The site on PhnG, a component of the bacterial phosphonate C-P lyase system, posed a mixed chemical problem. A binder had to satisfy the backbone hydrogen bonds of an exposed strand, cover a largely nonpolar surface between sheet and helix, and accommodate the charges around its rim.

Target sequence: MKTLDATSDRARWMSLLAKAPRNTLMDAATQYGPLPEFLWMRKPETGLAMVRARAGGTGMQFNQGEMTITRCAVRLVSGETGIAYIAGRDKRHAELAAIFDALMQSNARNNVRSLVLDKVERKIAEQRQAARARAQATKVEFMTMVRGED

Starting minibinder, 64 residues: DRRVDVDLRFAGDDGWSRIGITFDADTGRILSRSSSDPSIDARDEALAVASLLTDIVRAYLASR

Predicted starting complex, target first:
């Protein structure tokens, strides 16, 4: 029996597009240049998601409440379909995520990777590193003497 | 395997709809069927939802 493969290339770029930090896709789209013509398959709309997760027989139910999400789907005039789900209410982010998902399926793939996805990855890494540095600075000041401890 | 259910409601909907997604905890492999919209491939939509949720699921799996 086949399952959808979350390690697929598309799953990876969909995740990057969904998680792009604030304004990162808008900035990348400006540098990318003109976007293709497209039709709405699903106009951007904001709604609610309740996410419930269970690990085997031992997991705590994950969902602690409702999460605001925005979704969008487009079809490029060249025929590719792009789909986005993002956290929050930023409809332009969802629109761009869907457009770039579609473009990643087209002959523009290498341009989107270099001008958009690599920028998103760098921005995510910078934000994660900044967060770790703040936490580690506090921890390192207390743990300087324990360097080498696992 | 780990299972995540996503209940969705958008403006104008009469109620909630559900996407069920099962992850392989080691690889992140997905089982899903999510869309009633015939113009949108259900596997692609489930992939988009799952791609949003991967950090949430990993945080859940890391908890005790």
């Amino acid at each position: 029996m086949k399952t959808l493969d979350a390690t697929s290339d598309r799953a990876r770029w969909m995740s990057l597009l969904a998680k792009a930090p604030r304004n990162t896709l808008m900035d990348a789209a400006t540098q990318y240049g003109p976007l293709p013509e497209f039709l709405w398959m699903r106009k951007p709309e904001t709604g609610l998601a309740m996410v419930r997760a269970r690990a085997g027989g031992t997991g705590m139910q994950f969902n602690q409440g409702e999460m605001t999400i925005t979704r969008c789907a487009v079809r490029l005039v060249s025929g590719e379909t792009g789909i986005a789900y993002i956290a929050g209410r930023d409809k332009r982010h969802a629109e761009l995520a869907a457009i770039f998902d579609a473009l990643m399926q087209s002959n523009a793939r290498n341009n989107v990777r270099s001008l958009v996805l690599d920028k998103v990855e760098r921005k995510i890494a910078e934000q994660r590193q900044a967060a770790r540095a703040r936490a580690q600075a506090t921890k390192v000041e207390f743990m300087t003497m324990v360097r080498g401890e696992d | 395997d780990r299972r995540v259910d996503v209940d969705l409601r958008f403006a104008g909907d009469d109620g909630w709809s559900r996407i069920g997604i099962t992850f392989d905890a080691d690889t992140g492999r997905i089982l899903s069927r999510s869309s009633s919209d015939p113009s949108i491939d259900a596997r692609d939509e489930a992939l988009a939802v799952a791609s949003l949720l991967t950090d949430i699921v990993r945080a859940y799996l890391a908890s005790r």

The binder initially paired its first strand with target residues Leu48 to Arg54 and laid its helix across target Met14, Met67 and Tyr85. Each round tested one or more replacements in the binder against the incumbent, the best design so far. All structures and outcomes were computed predictions, and none was checked by experiment.

## Round 1

As a result of T27L, predicted affinity was neither gained nor lost. Neither threonine nor leucine made a lasting target contact from this loop position, so the added nonpolar surface apparently had nothing to cover. The starting design remained the incumbent.

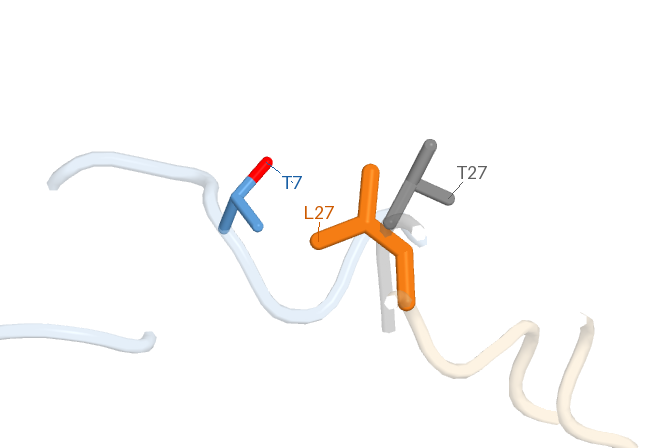
T27L near target Thr7, with the old side chain in gray, the new one in orange and the target in blue. Here and below, any dashes link polar atoms that lie close in one sampled model; the description keeps to bonds found in a majority of the models.

## Round 2

With D37K, the expected result was no change in binding. The loop aspartate had only grazed target Arg42, and lysine found no steady partner, which may explain why reversing the charge mattered so little. Aspartate was retained.

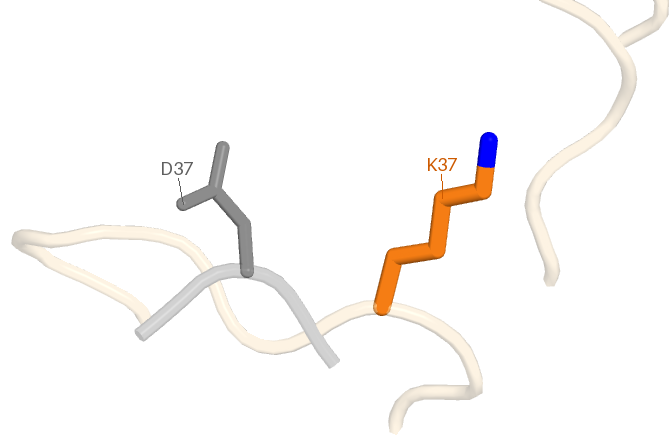
D37K, with the old binder laid onto the new pose and no target residue near enough to draw.

## Round 3

The predicted effect of R29H on target engagement was neutral. Arginine in this loop had brushed target Thr3 and Leu4, whereas histidine rested against target Thr3 and Asp5. The closer contact brought no evident benefit, and the replacement was dropped.

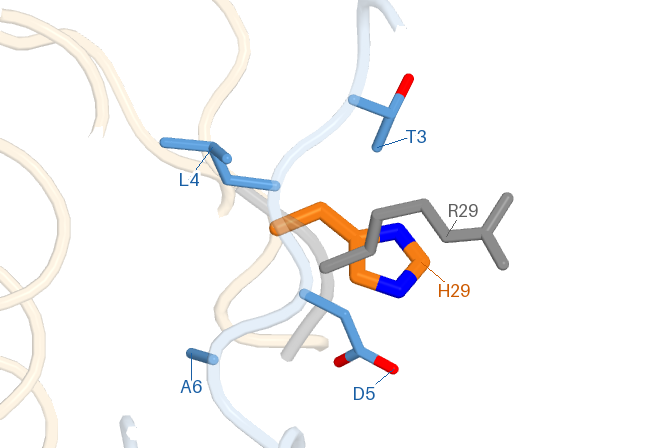
R29H beside target Thr3, Leu4, Asp5 and Ala6.

## Round 4

Calculations indicated that R3I/I19L/S51A favored complex formation, and this variant became the incumbent. On the first strand, binder Ile3 kept the backbone hydrogen bond to target Arg54 and added packing against it, while removing a positive charge from its vicinity. On the second, binder Leu19 reached target Tyr85, which isoleucine had not.

In the helix, binder Ala51 gave up serine's hydrogen bond to the backbone of target Ala11 but nestled against target Ala11, Met14 and Ser15. Better nonpolar fit was a plausible explanation, although no single replacement could be credited.

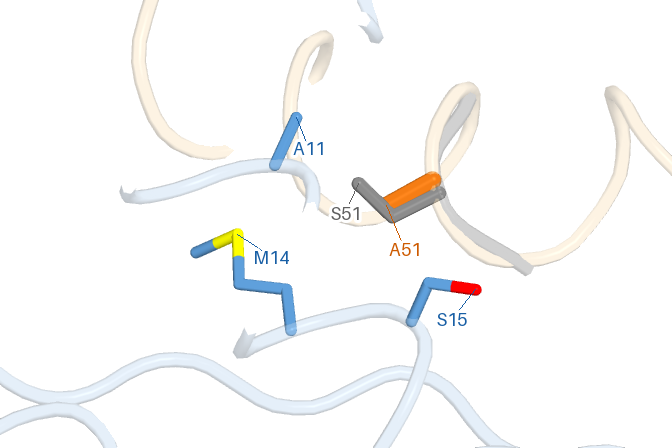
S51A beside target Ala11, Met14 and Ser15.

## Round 5

For Y60R, the finding was that predicted binding held steady. The helix tyrosine had leaned on target Asn63, and arginine made no persistent contact, suggesting that this peripheral packing contributed little. The incumbent kept its tyrosine.

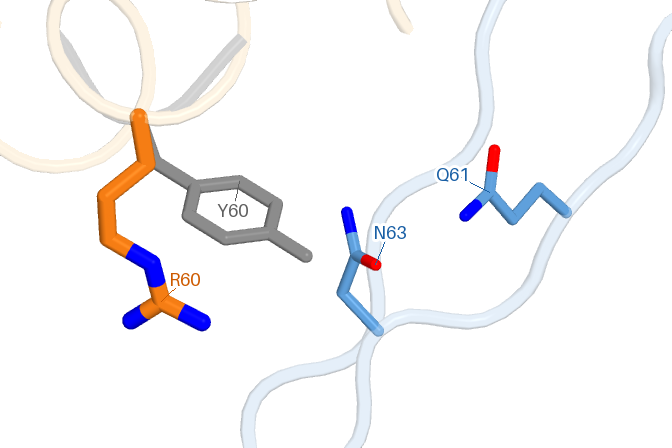
Y60R near target Gln61 and Asn63.

## Round 6

As a result of A51F, much predicted affinity was lost, and the variant was rejected. Phenylalanine still touched target Ala11 but lost alanine's contacts with target Met14 and Ser15. Binder Leu47 also came away from the target helix, as though the ring had wedged the two helices apart.

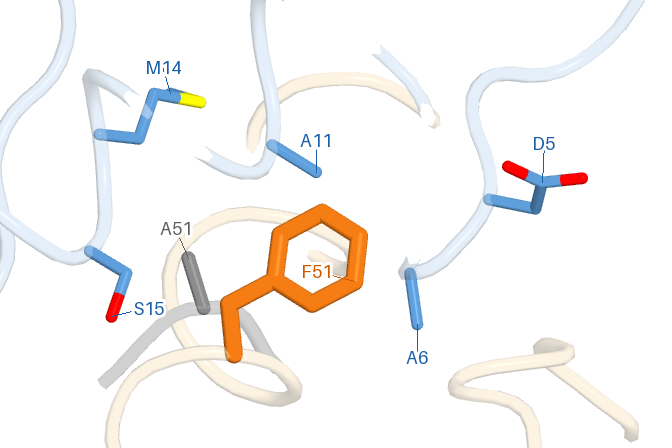
A51F with target Ala11, Met14, Ser15 and nearby residues.

## Round 7

With F10Q/L19M/G28K, the expected result was a loss of binding. Binder Phe10 had spanned target Glu45 to Gly47, Ile69, Arg71 and Tyr85, of which glutamine retained only Glu45. Binder Met19 scarcely reached target Tyr85. Loop residue Lys28 gained contacts with target Ala6 and Thr7, but these apparently could not offset the thinner packing over the sheet. The incumbent stood.

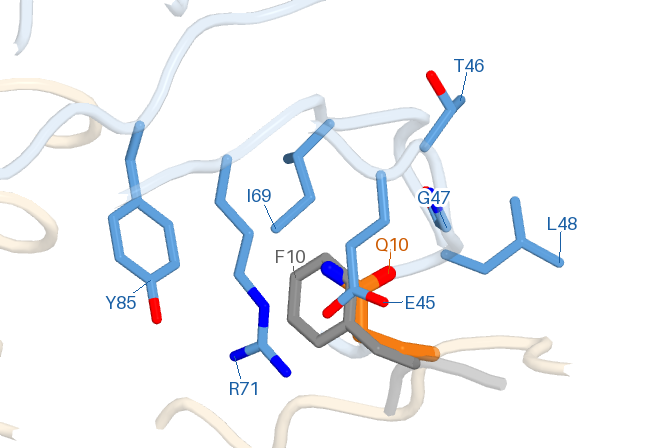
F10Q among target Glu45 to Leu48, Ile69, Arg71 and Tyr85.

## Round 8

The modelled effect of D7G/G12Y/R43K was reduced target engagement, and the set was discarded. Binder Gly7 preserved the backbone bond to target Met50. The binder's Tyr12 gained hydrogen bonds to target Glu45 and Arg71, and its Lys43 met target Leu4. Elsewhere, the binder helix lost some contact with target Tyr85 and Ser15. Glycine's flexibility may have loosened the pairing strand, but the contacts did not settle the cause.

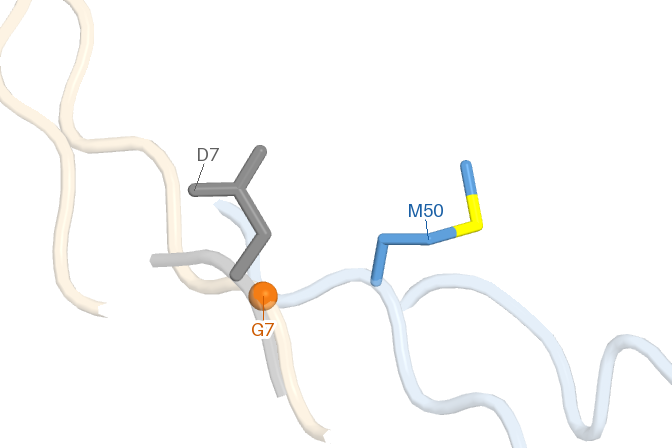
D7G opposite target Met50.

## Round 9

Calculations indicated that R64Q was neutral toward complex formation. The binder's terminal arginine had no stable partner, and glutamine merely skimmed target Asn63, as befitted a position at the fringe of the interface. It was not adopted.

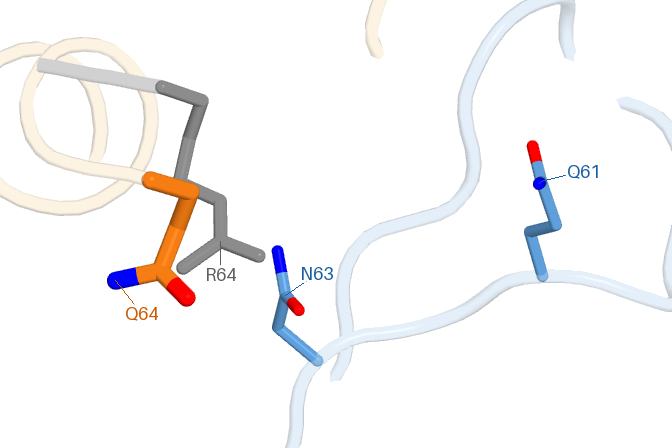
R64Q near target Gln61 and Asn63.

## Round 10

For R2W, predicted binding held steady, and the incumbent was unchanged. Near the binder's amino terminus, tryptophan lay along target Ala53, Arg54 and Ala55, where arginine had made only glancing contact. Binder Phe10 and Leu19 meanwhile lost touch with target Tyr85, perhaps cancelling the gain.

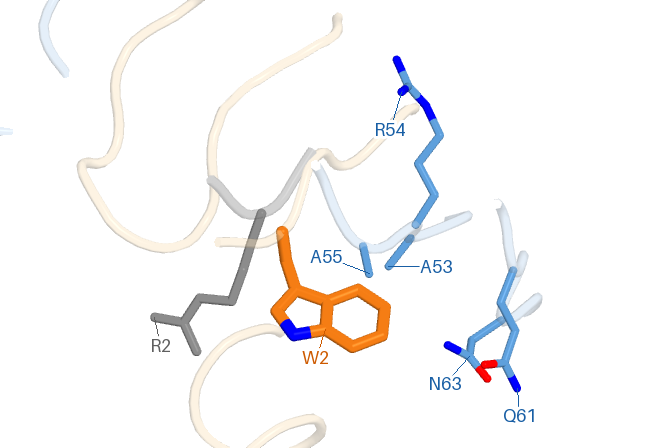
R2W with target Ala53 to Ala55, Gln61 and Asn63.

## Round 11

As a result of D37I/E45W/V49W, predicted affinity fell sharply. The salt bridges from binder Asp37 to target Arg42, and from binder Glu45 to target Arg42 and Arg71, disappeared. Both helix tryptophans found packing around target Tyr85, but the binder shifted and its first strand lost backbone bonds to target Arg52 and Arg54. Added bulk, lost charge or both could have been responsible. None of the replacements was kept.

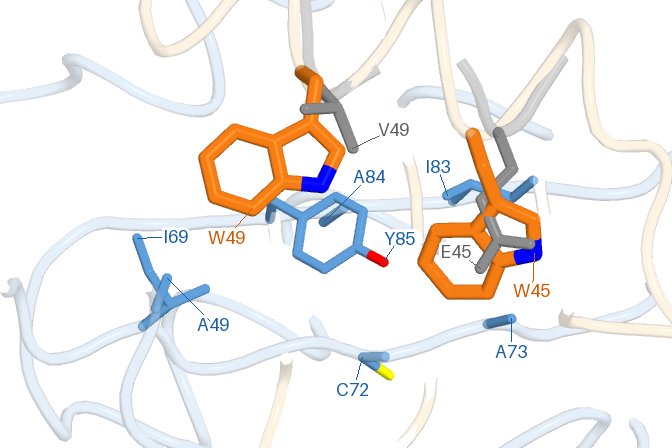
E45W/V49W among target residues including Ala49, Ile69, Ile83 and Tyr85.

## Round 12

With D1I/L19H/L53F, the expected result was weaker binding, so the incumbent stayed. Binder Ile1 maintained the backbone bond to target Gly56, and Phe53 on the binder helix extended its contacts from target Met67 to Ala49 and Val51. However, the more polar binder His19 hardly met target Tyr85, and binder Leu52 left target Ile69. These losses may have outweighed the new aromatic contacts.

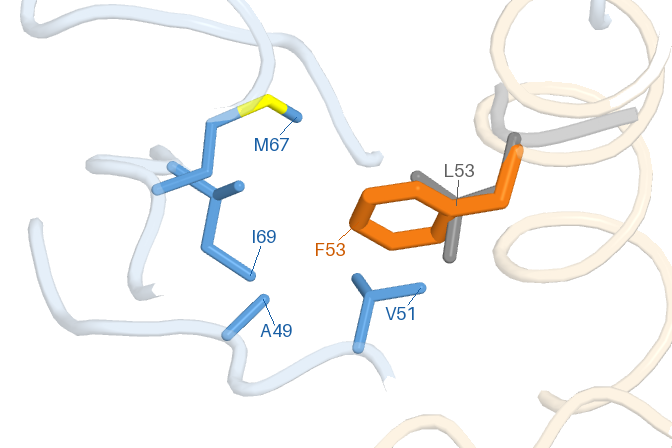
L53F beside target Ala49, Val51, Met67 and Ile69.

## Round 13

The predicted effect of D55T was reduced engagement relative to the incumbent. The helix aspartate had formed a salt bridge with target Lys19, whereas neutral threonine only brushed target Ser15 and Lys19. Because this replacement came alone, it pointed to a useful charge pair. Aspartate was retained.

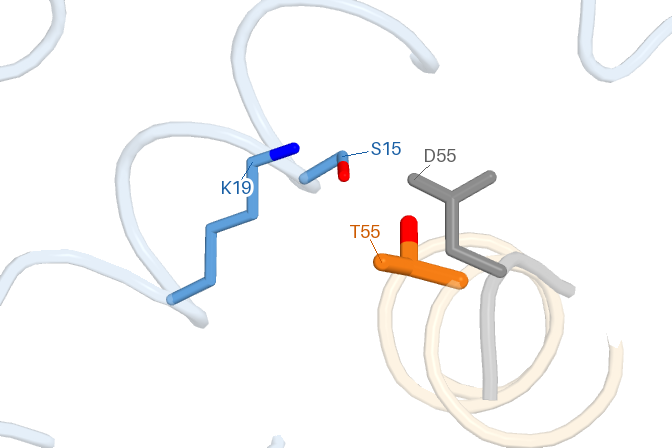
D55T beside target Ser15 and Lys19.

## Round 14

Calculations indicated that V4L disfavored complex formation, and it was dropped. On the first strand, leucine settled against target Ala53, which valine had only grazed. Yet binder Leu52 and Leu53 lost their contacts with target Ile69 and Met67, respectively. Other contacts formed, so the cause was uncertain, but the longer side chain may have disturbed the seating of the helix.

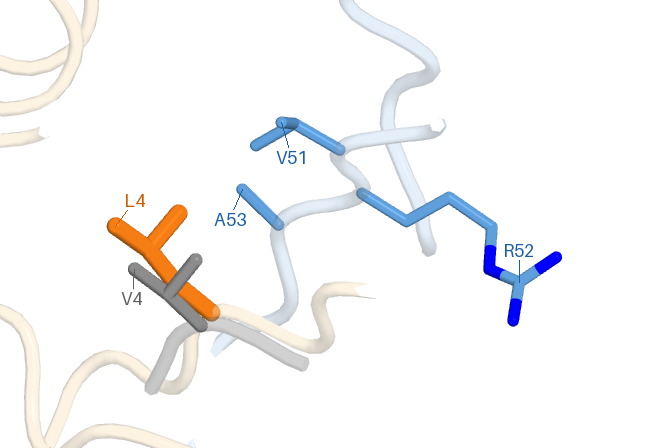
V4L opposite target Val51, Arg52 and Ala53.

## Round 15

For V49A, the finding was that predicted binding improved, and the variant became the incumbent. Alanine touched target Tyr85 from the helix, as valine had. Binder Val6 gained contact with target Val51, while binder Ile56 took over from Leu53 against target Met67. A smaller side chain may have let the helix settle more comfortably, and alanine also suits helices better than branched valine does.

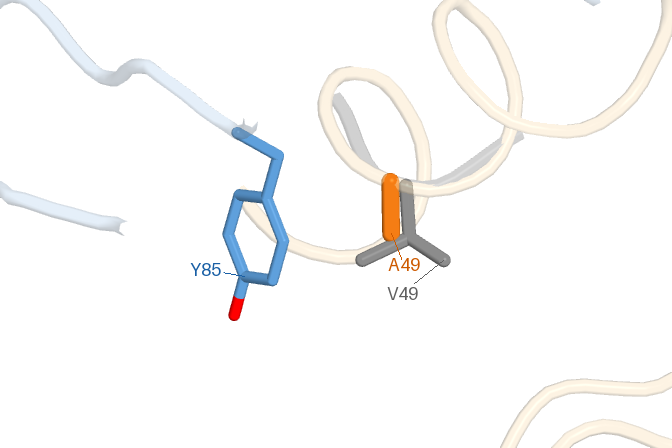
V49A beside target Tyr85.

## Round 16

As a result of D44P/L53A/R64K, a large share of predicted affinity was lost, and the set was rejected. Binder Pro44 touched target Ile83 but forfeited aspartate's salt bridge to target Arg10, and its rigid ring may have strained the helix. Binder positions 53 and 64 had at most faint target contacts before and after. Suspicion therefore fell on the proline, although its effect was not isolated.

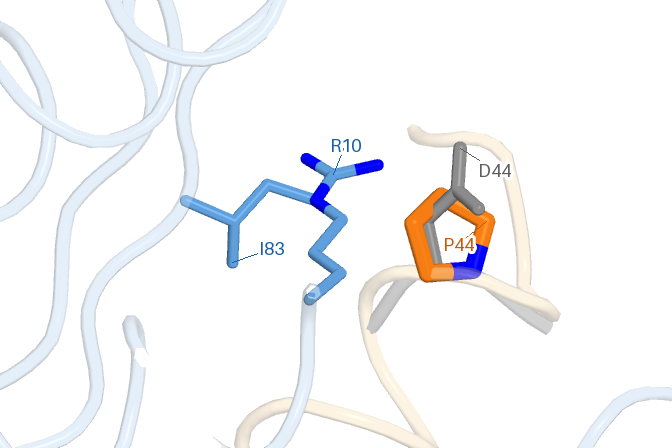
D44P near target Arg10 and Ile83.

## Round 17

With F10L/L47I/L52G, the expected result was a loss of binding. Binder Ile47 preserved leucine's contacts with the target helix, but binder Leu10 held only target Arg71 from phenylalanine's broad footprint. Binder Gly52 abandoned the patch formed by target Ile69, Tyr85, Ile86 and Ala87. Reduced nonpolar burial was the likely cost, and the incumbent stood.

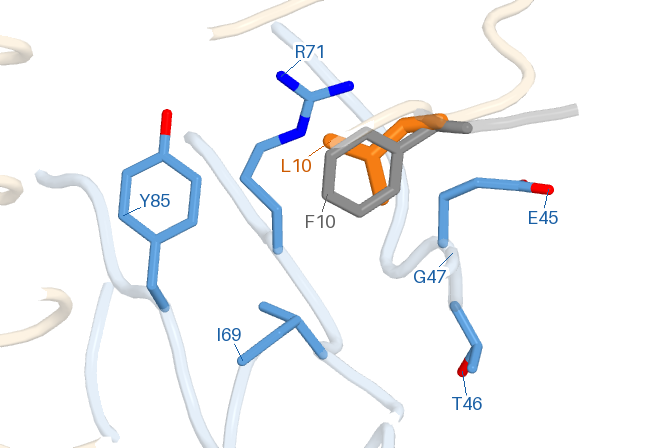
F10L among target Glu45 to Gly47, Ile69, Arg71 and Tyr85.

## Round 18

The modelled effect of A51Y was reduced target engagement, so alanine stayed. Tyrosine left alanine's niche by target Ala11 and Met14, reached target Ala18 and Lys19, and hydrogen-bonded to the backbone of target Tyr85. The binder moved, and its strand pairing slipped by two residues. As with phenylalanine, the ring seemed too large for the original arrangement.

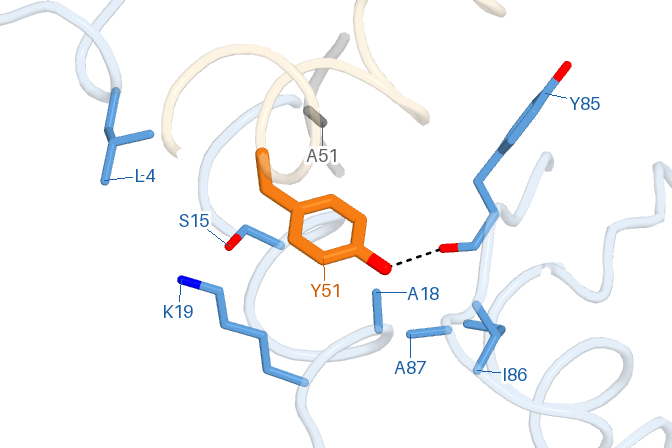
A51Y with target residues including Ser15, Ala18, Lys19 and Tyr85.

## Round 19

Calculations indicated that L8F/I40L/R43E disfavored complex formation, and it was not adopted. On the binder's first strand, Phe8 kept leucine's partners, target Ala49, Ile69 and Tyr85. Its loop residue Leu40 exchanged target Ile83 for Ala73, and its helix residue Glu43 largely withdrew from target Leu4. Binder Ala48 also lost target Tyr85. These modest changes identified no single cause.

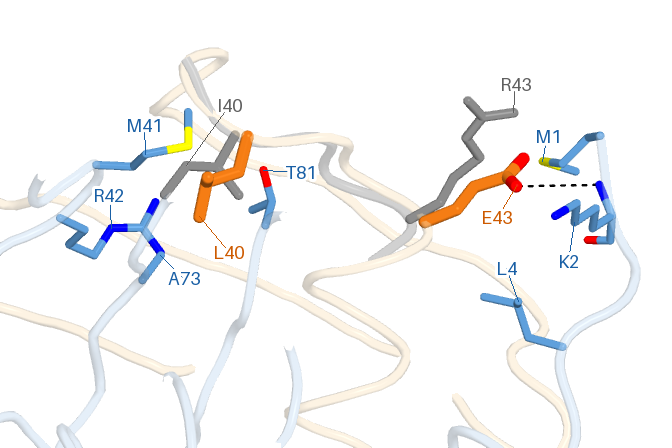
I40L/R43E near target residues including Lys2, Leu4, Met41, Arg42 and Ala73.

## What the predictions favored

The best design carried R3I/I19L/V49A/S51A and was predicted to bind far better than the starting design, with a confidently modelled interface.

Final sequence: DRIVDVDLRFAGDDGWSRLGITFDADTGRILSRSSSDPSIDARDEALAAAALLTDIVRAYLASR

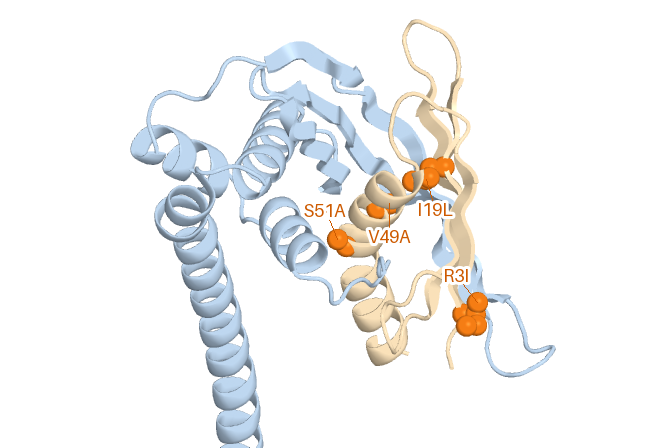
The final complex, with the target in pale blue, the binder in pale orange and the side chains of R3I/I19L/V49A/S51A as orange spheres.

The predictions favored a binder that extended the target's sheet through backbone bonds at binder positions 3, 5, 7 and 9. Beside that strand, the binder's aromatic Phe10 and aliphatic Leu8, Leu19 and Leu52 gathered around target Tyr85, while its Leu47 lay against the target helix. Alanine served best among the residues tried at binder positions 49 and 51, with the clearer evidence at 49. Around the rim, binder acids met target bases: Asp55 paired with Lys19, Asp44 with Arg10, and Glu45 with Arg42 and Arg71. Only the first of these pairs was probed alone.

The predictions disfavored aromatic rings at binder position 51, leucine in place of Val4 and removal of the charge at 55. Combined replacements also cautioned against shrinking binder Phe10 or Leu52, crowding positions 45 and 49 with tryptophan, and putting glycine or proline in the pairing strand or helix. Extra contacts at the periphery brought little. The favored binder had nonpolar side chains over the sheet, small ones where its helix ran close to the target, and acidic ones facing the basic rim.